Scientist: The target is acylphosphatase from Letharia: MSQQRISYTVHGTVQGVNFRSFTQSKAKSLNLTGFVANTSDDKVAGEAQGSEDSIKSFLKELNNGPGAAHVVKVEKEEIKTKEGEKSFGTQ

The starting antibody Fv, numbered sequentially along each chain, is: VH: QVQLQQSGSELVRPGASVKLSCKASGYTFTSYHMHWVKQRPGQGLEWIGTIVPGNGNTYYDEKFKNKATLTVDTSSSTAFMQLSSLTSEDSAVYFCTRDNYDEDLFILFAYWGQGTLVTVSA VL: QAVVTQESALTTSPGETVTLTCRSSTGAVTTSNFANWVQEKPDHFFTGLIGDTNSRAPGVPARFSGSLIGHKAALTITGAQTEDESVYFCALYDKRGLVFGGGTKLTVL

Folding the sequences together gives this model.
Amino acid sequence: MSQQRISYTVHGTVQGVNFRSFTQSKAKSLNLTGFVANTSDDKVAGEAQGSEDSIKSFLKELNNGPGAAHVVKVEKEEIKTKEGEKSFGTQ
Amino acid sequence: QVQLQQSGSELVRPGASVKLSCKASGYTFTSYHMHWVKQRPGQGLEWIGTIVPGNGNTYYDEKFKNKATLTVDTSSSTAFMQLSSLTSEDSAVYFCTRDNYDEDLFILFAYWGQGTLVTVSA
Amino acid sequence: QAVVTQESALTTSPGETVTLTCRSSTGAVTTSNFANWVQEKPDHFFTGLIGDTNSRAPGVPARFSGSLIGHKAALTITGAQTEDESVYFCALYDKRGLVFGGGTKLTVL
């Protein structure tokens, strides 16, 4: 019942390394809803919603990154929750 | 208290390999990135690469991709760097250094080992 | 890859304010370079001072501050002390990796 939503931005060598598929897979396993996208300035960003514990685990997974990525920093910011969101997509 | 204890100095011949170690204590080894840095006498610092102990992923400066191999043993909380095909250019002090990352802090080179001197001598 | 440039040497006196700078060959230094400052004392005793442009590491005295000035990263020591005599390295994230500057030797007389 207690839900948190964040926006996040992943800095590093993170595009073209299957980061979006990696992020979506981790989010689904943690029962998070939201999305992940490549940005025009070479980052990976999105939003994630779920339990506080699942979001902490998700941020740790982003900081580790997939095999080809170099994750330097993960930024986050708490944002307003959404109602009725059922999936974690790519954009 | 975070400590990074590095292995002792090495005197090696050209063409050989050496494996340096960095034993971590005072924190959860898999929670932080580990960097390796080279310092030649009278010169500055060079970042060699980074290892993510949580999954073993590695990232190298292009200059060191065919020179250094970074590994970890999570059961002993130890990071390793192997240097191959040693030449006089590899004579340096080598450091392991850990980041410090949390909600309010991001420091890439927060904690440093004491350094390991490698001397490559014919 | 980027070349990161620092003053080779600076001299200051106890109680003075001194600023060290860190320039990138690839352009202006921004917060996306995550500038770090590291202090080296004899013999090879390294301590992280500043990360993420302006975040002081735990235990680092408040006289050390980080900032962006013009197109460079800067380390300012407000009220320098004799114990601040050291070599200071900056490091920047560049798209292809992490790059250290050549270091600034600070003398406090």

Colleague: Every structure and outcome here is a computed prediction, untested by experiment.

Scientist: What does heavy-chain Asn55Gln, in CDR-H2, do?

Colleague: It ranks lower than the starting design, our template. Asn55 hydrogen-bonds to the backbone of target Gly65, whereas glutamine rests against target Asn64. Heavy-chain Asn57 gains a bond to the Asn64 backbone, but the longer amide probably fits this loop less well.

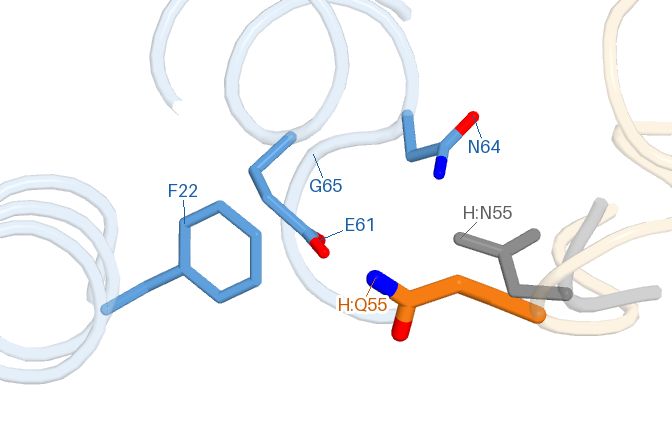
Heavy-chain Asn55Gln near target Asn64 and Gly65, with the old side chain gray, the new one orange and target residues blue. These views use one predicted model apiece and draw its polar contacts as dashes; the text follows the consensus of the predictions, so the two can differ.

Scientist: And heavy-chain Leu108Met, in CDR-H3?

Colleague: The ranking is about the same, so the template stays. Leucine only grazes target Val72 and methionine makes no lasting contact, so there seems little to lose.

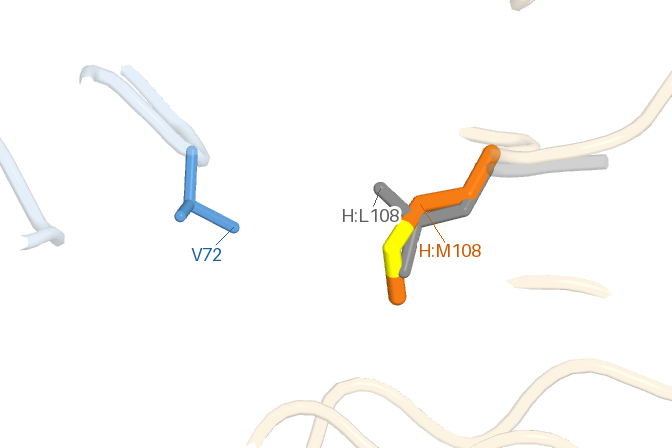
Heavy-chain Leu108Met beside target Val72.

Scientist: What about heavy-chain Ser31Asp with light-chain Val29Ile, each in its chain's first CDR?

Colleague: This mutant ranks higher and becomes the template. Ser31 has no steady contact, while aspartate forms a salt bridge with Lys60 on a target helix. Light-chain position 29 stays off the target with either residue. The charge pairing is a tempting explanation, but neither substitution is isolated here.

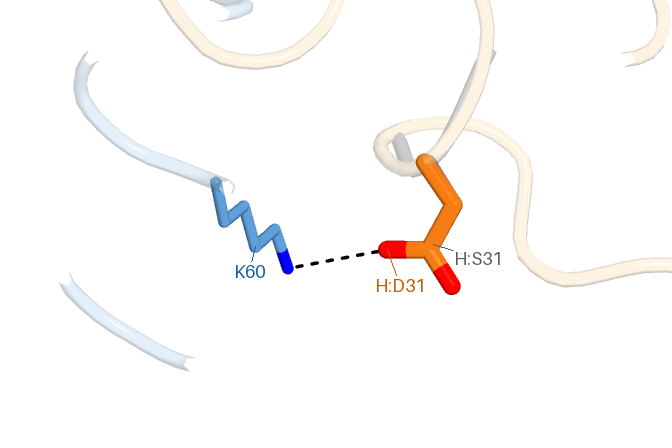
Heavy-chain Ser31Asp beside target Lys60.

Scientist: How do heavy-chain Leu108Phe and light-chain Asp52Gly, in CDR-L2, fare together?

Colleague: They rank worse and are dropped. Phenylalanine presses against target Val72 more fully than leucine, but heavy-chain Phe106 loses its own contact there. Glycine, meanwhile, gives up Asp52's salt bridge to target Lys73. Trading one hydrophobic contact for another may not repay that loss, though either substitution could be responsible.

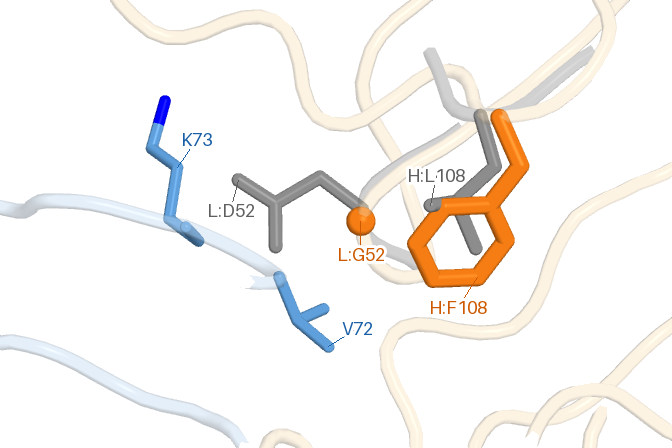
Heavy-chain Leu108Phe and light-chain Asp52Gly with target Val72 and Lys73.

Scientist: What happens with light-chain Phe34Ser, in CDR-L1?

Colleague: It ranks lower, so phenylalanine stays. The ring covers His11, Val72 and Lys73 on the target's strands, while serine just brushes the last two. Heavy-chain Phe106 shifts from target Val72 to Val74, heavy-chain Leu108 settles against Val72, and the backbone of light-chain Thr31 bonds to Lys73. Even so, a small polar side chain apparently leaves this patch poorly covered.

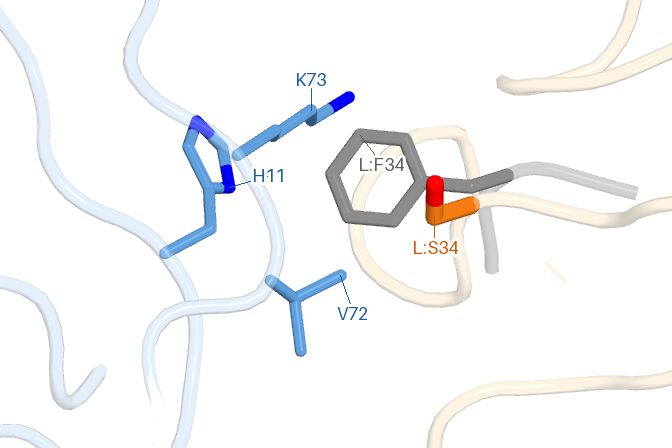
Light-chain Phe34Ser with target His11, Val72 and Lys73.

Scientist: And heavy-chain Asp31Gly?

Colleague: It ranks about level with the template, which keeps aspartate. The salt bridge to target Lys60 disappears with nothing in its place. That suggests the bridge contributes little, and it weakens the charge-pairing explanation for the earlier gain.

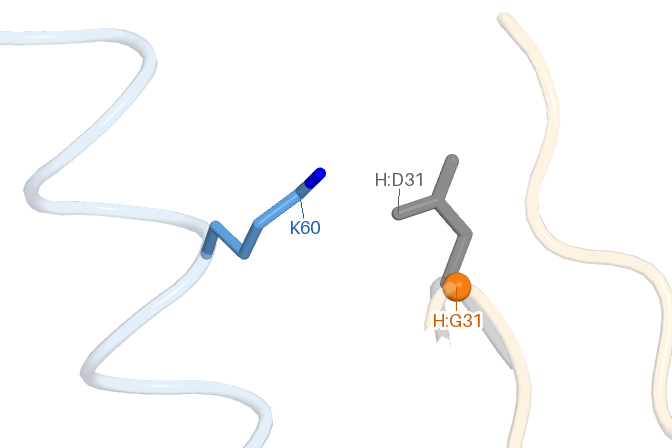
Heavy-chain Asp31Gly beside target Lys60.

Scientist: What of heavy-chain Val52Ser, in CDR-H2, with light-chain Ser32Gly, in CDR-L1?

Colleague: The pair ranks better, and both carry forward. Valine lies against target Asn64, while serine only skims Asn63 and Asn64. Glycine loses Ser32's faint contact with target Lys43. Elsewhere, heavy-chain Asn55 now meets target Asn64, and heavy-chain Tyr59 reaches target Thr13. Smaller residues may let their neighbors settle closer, but the credit can't be divided.

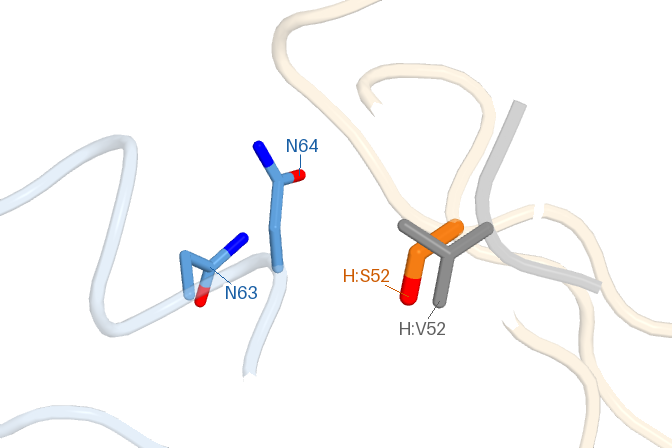
Heavy-chain Val52Ser with target Asn63 and Asn64.

Scientist: Suppose we combine heavy-chain Asn57His, in CDR-H2, with light-chain Leu98Asn, in CDR-L3?

Colleague: That ranks far lower and is discarded. Histidine keeps asparagine's hydrogen bonds to the backbone of target Gly65 and Pro66, adds a bond to Gly67 and lies against Pro66 as well as Gly67. But Asn98 abandons leucine's contact with target His70. Light-chain Tyr93 also loses its bond to the target Gly12 backbone, and heavy-chain Tyr59 leaves Thr13. These losses plausibly outweigh the gains, although histidine's bulk could share the blame.

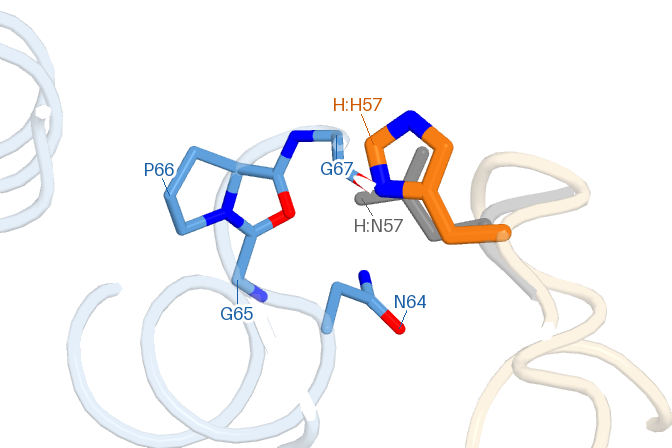
Heavy-chain Asn57His along the target loop at Gly65, Pro66 and Gly67.

Scientist: What does heavy-chain Leu105Ile, in CDR-H3, do?

Colleague: It ranks higher, giving a new template. Neither residue touches the target steadily, so the contacts don't explain the gain. Isoleucine branches nearer the backbone and might influence the loop's shape, but that is conjecture.

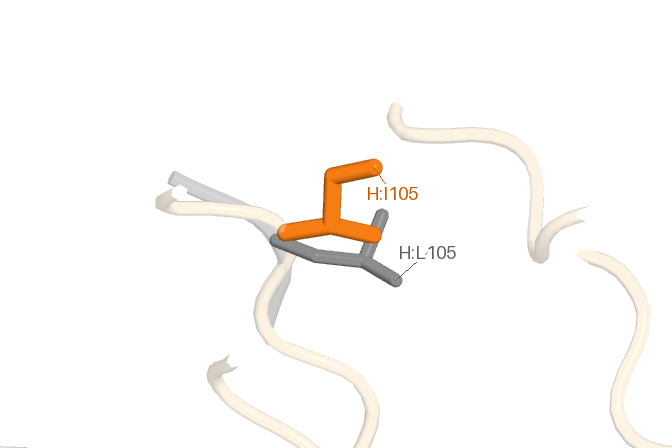
Heavy-chain Leu105Ile, with no target residue close enough to be drawn.

Scientist: And heavy-chain Asn57Tyr with Tyr59Asn, both in CDR-H2?

Colleague: This mutant ranks far worse, and the template holds. Tyr57 lies against target Pro66 and Gly67 but lacks asparagine's bonds to the Gly65 and Pro66 backbone. Asn59 keeps tyrosine's contact with target His70 but no longer reaches Thr13. Light-chain Tyr93 gains a bond to the Thr13 backbone. A glycine-rich loop offers mainly backbone to grip, so losing those bonds is a likely cost, though the substitutions aren't separated.

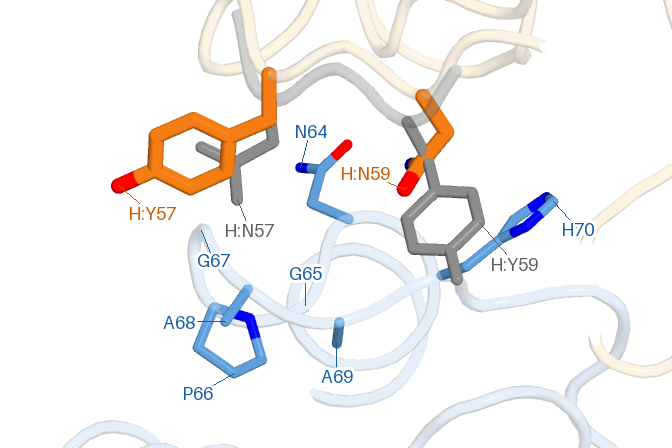
Heavy-chain Asn57Tyr and Tyr59Asn along the target stretch from Asn64 to His70.

Scientist: How about heavy-chain Gly54Ala, in CDR-H2, with light-chain Gly97Ser, in CDR-L3?

Colleague: They rank lower, so both glycines remain. Alanine grazes target Asn64 just as glycine does, and serine loses a slight contact with target His70. Heavy-chain Ser52 gains a bond to Asn64, and light-chain Tyr93 and Arg96 engage target Thr13. However, heavy-chain His33 leaves target Val71, and heavy-chain Asn55 leaves Asn64. Glycine permits backbone angles that other residues resist, so either loop may be strained.

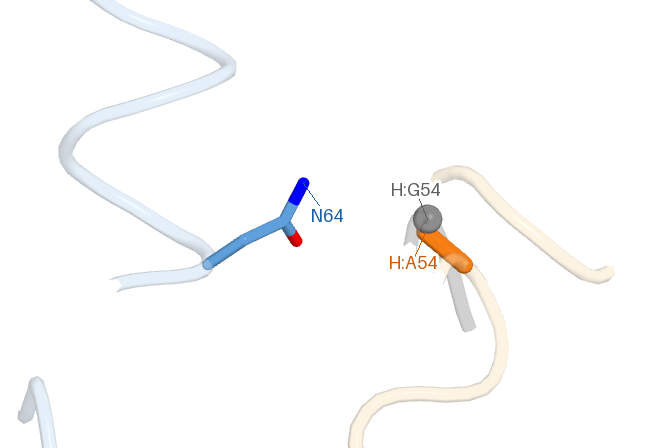
Heavy-chain Gly54Ala beside target Asn64.

Scientist: What about light-chain Lys95Asn, in CDR-L3?

Colleague: The ranking hardly moves, and lysine is kept. Lys95 forms a salt bridge with target Asp42 and bonds through its backbone to target Thr13, which asparagine merely brushes. Those interactions seem dispensable, perhaps because water competes well for them.

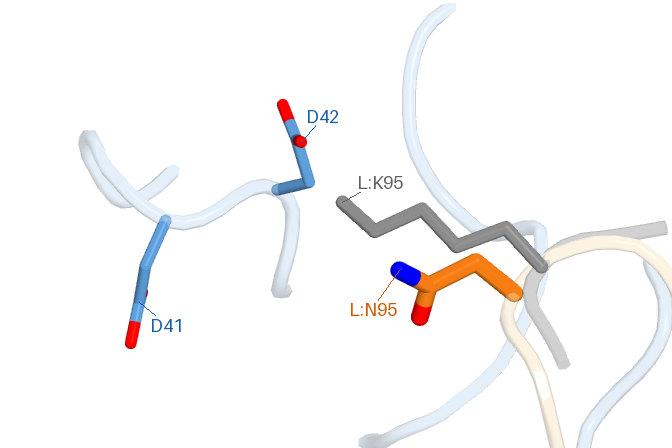
Light-chain Lys95Asn near target Asp41 and Asp42.

Scientist: And heavy-chain Ser52Thr with heavy-chain Asp104Ser, in CDR-H3?

Colleague: Together they rank worse and are set aside. Threonine leans on target Asn64, where serine makes only light contact, and Ser104 loses aspartate's salt bridge to target Lys76. Threonine resembles the original valine in shape and may crowd its neighbors, but the lost bridge could equally account for the drop.

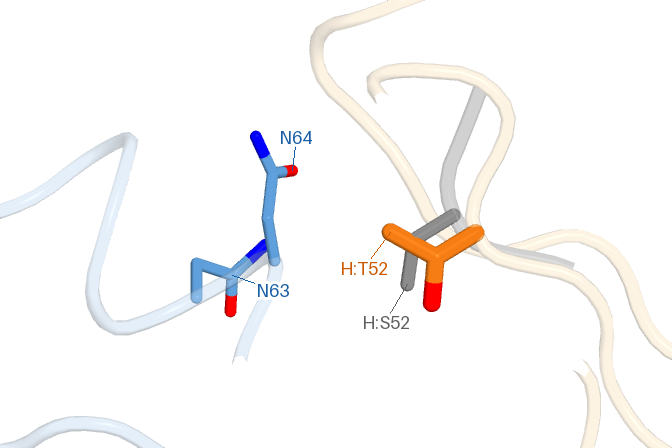
Heavy-chain Ser52Thr with target Asn63 and Asn64.

Scientist: What does heavy-chain Gly54Glu do?

Colleague: It ranks far lower, so glycine stays. Where glycine only skims target Asn64, glutamate rests against it and forms a salt bridge with target Lys60. Heavy-chain Ser52 bonds to Asn64, and heavy-chain Tyr101 engages target Val74. Yet heavy-chain Asn55 loses its bond to the target Gly65 backbone, and heavy-chain His33 leaves Val71. A side chain here seems to disturb the surrounding fit, despite a well-matched charge.

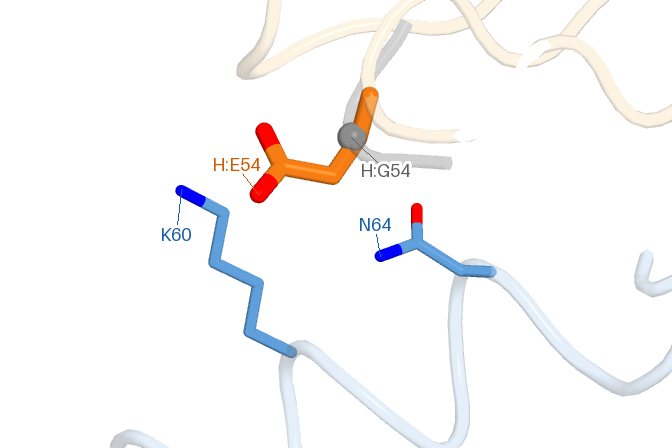
Heavy-chain Gly54Glu with target Lys60 and Asn64.

Scientist: And light-chain Phe34Met?

Colleague: This one ranks higher and becomes the template. Methionine keeps phenylalanine's contacts with target Val72 and Lys73 but gives up His11. Light-chain Asp52 now nestles against Lys73, heavy-chain Phe106 moves from target Val72 to Val74 and Glu75, and heavy-chain Tyr101 leaves target Asn63. A flexible hydrophobic chain may cover the patch that serine cannot while leaving its neighbors room to adjust.

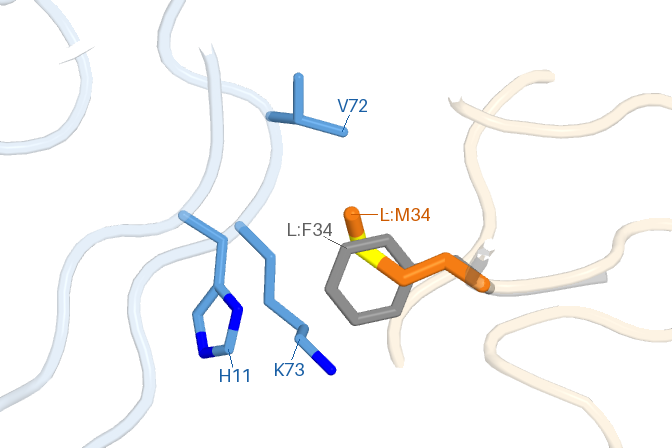
Light-chain Phe34Met with target His11, Val72 and Lys73.

Scientist: What about heavy-chain Gly54Arg with light-chain Tyr93Phe, in CDR-L3?

Colleague: The mutant ranks far worse and is not kept. Unlike glycine, arginine presses against target Asn64 and Lys60, bringing like charges together. Phenylalanine preserves tyrosine's contacts with target Gly12 and Val72 but lacks the hydroxyl to bond with the Gly12 backbone. Heavy-chain Ser52 gains a bond to Asn64, and light-chain Met34 reaches target His11. Either substitution could hurt, and since glutamate also fares badly at position 54, repulsion is probably not the whole story.

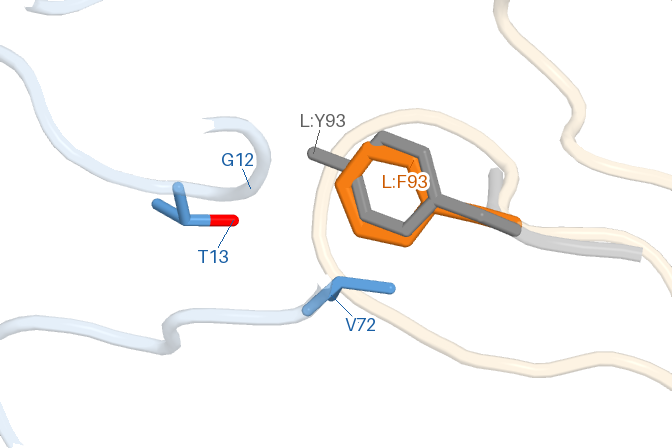
Light-chain Tyr93Phe with target Gly12, Thr13 and Val72.

Scientist: Which design comes out best overall?

Colleague: The one carrying heavy-chain Ser31Asp, Val52Ser and Leu105Ile with light-chain Val29Ile, Ser32Gly and Phe34Met. It ranks far higher than the start, and its interface is predicted with confidence.

Its sequence is: VH: QVQLQQSGSELVRPGASVKLSCKASGYTFTDYHMHWVKQRPGQGLEWIGTISPGNGNTYYDEKFKNKATLTVDTSSSTAFMQLSSLTSEDSAVYFCTRDNYDEDIFILFAYWGQGTLVTVSA VL: QAVVTQESALTTSPGETVTLTCRSSTGAITTGNMANWVQEKPDHFFTGLIGDTNSRAPGVPARFSGSLIGHKAALTITGAQTEDESVYFCALYDKRGLVFGGGTKLTVL

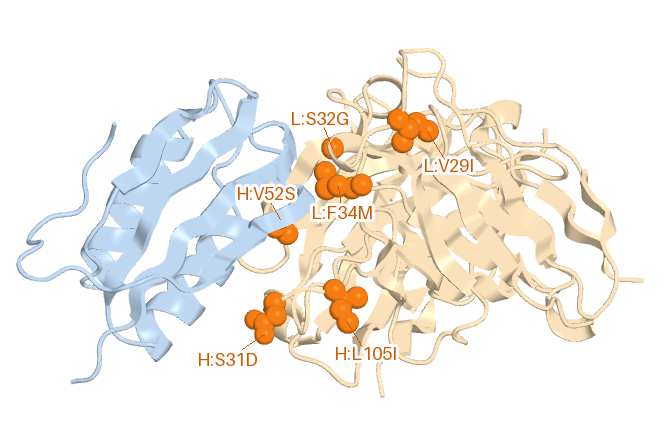
The final complex, with the target pale blue, the binder pale orange and side chains that differ from the start as orange spheres.

Scientist: So what does this target want from a binder?

Colleague: Along the target's Asn63 to Gly67 stretch, the predictions favor compact hydrogen-bonding side chains: heavy-chain His33, Asn55 and Asn57, with glycine at heavy-chain 54 and probably serine at 52.

On the target's strands, they favor hydrophobic cover. Heavy-chain Trp47 and Tyr59 and light-chain Leu98 meet His70, light-chain Met34 covers Val72 and Lys73, and heavy-chain Phe106 spans Lys73 to Glu75. Light-chain Tyr93 adds a ring against Val72 and a bond to the Gly12 backbone. Away from the contacts, isoleucine is preferred at heavy-chain 105.

Light-chain Asp52 and heavy-chain Asp104 look worth keeping opposite target Lys73 and Lys76, though neither is changed alone. The bridges to target Lys60 and Asp42 appear optional. The predictions argue against a side chain at heavy-chain 54, a longer amide at heavy-chain 55, a small polar residue at light-chain 34, and trading hydrogen bonds to the target loop's backbone for new contacts.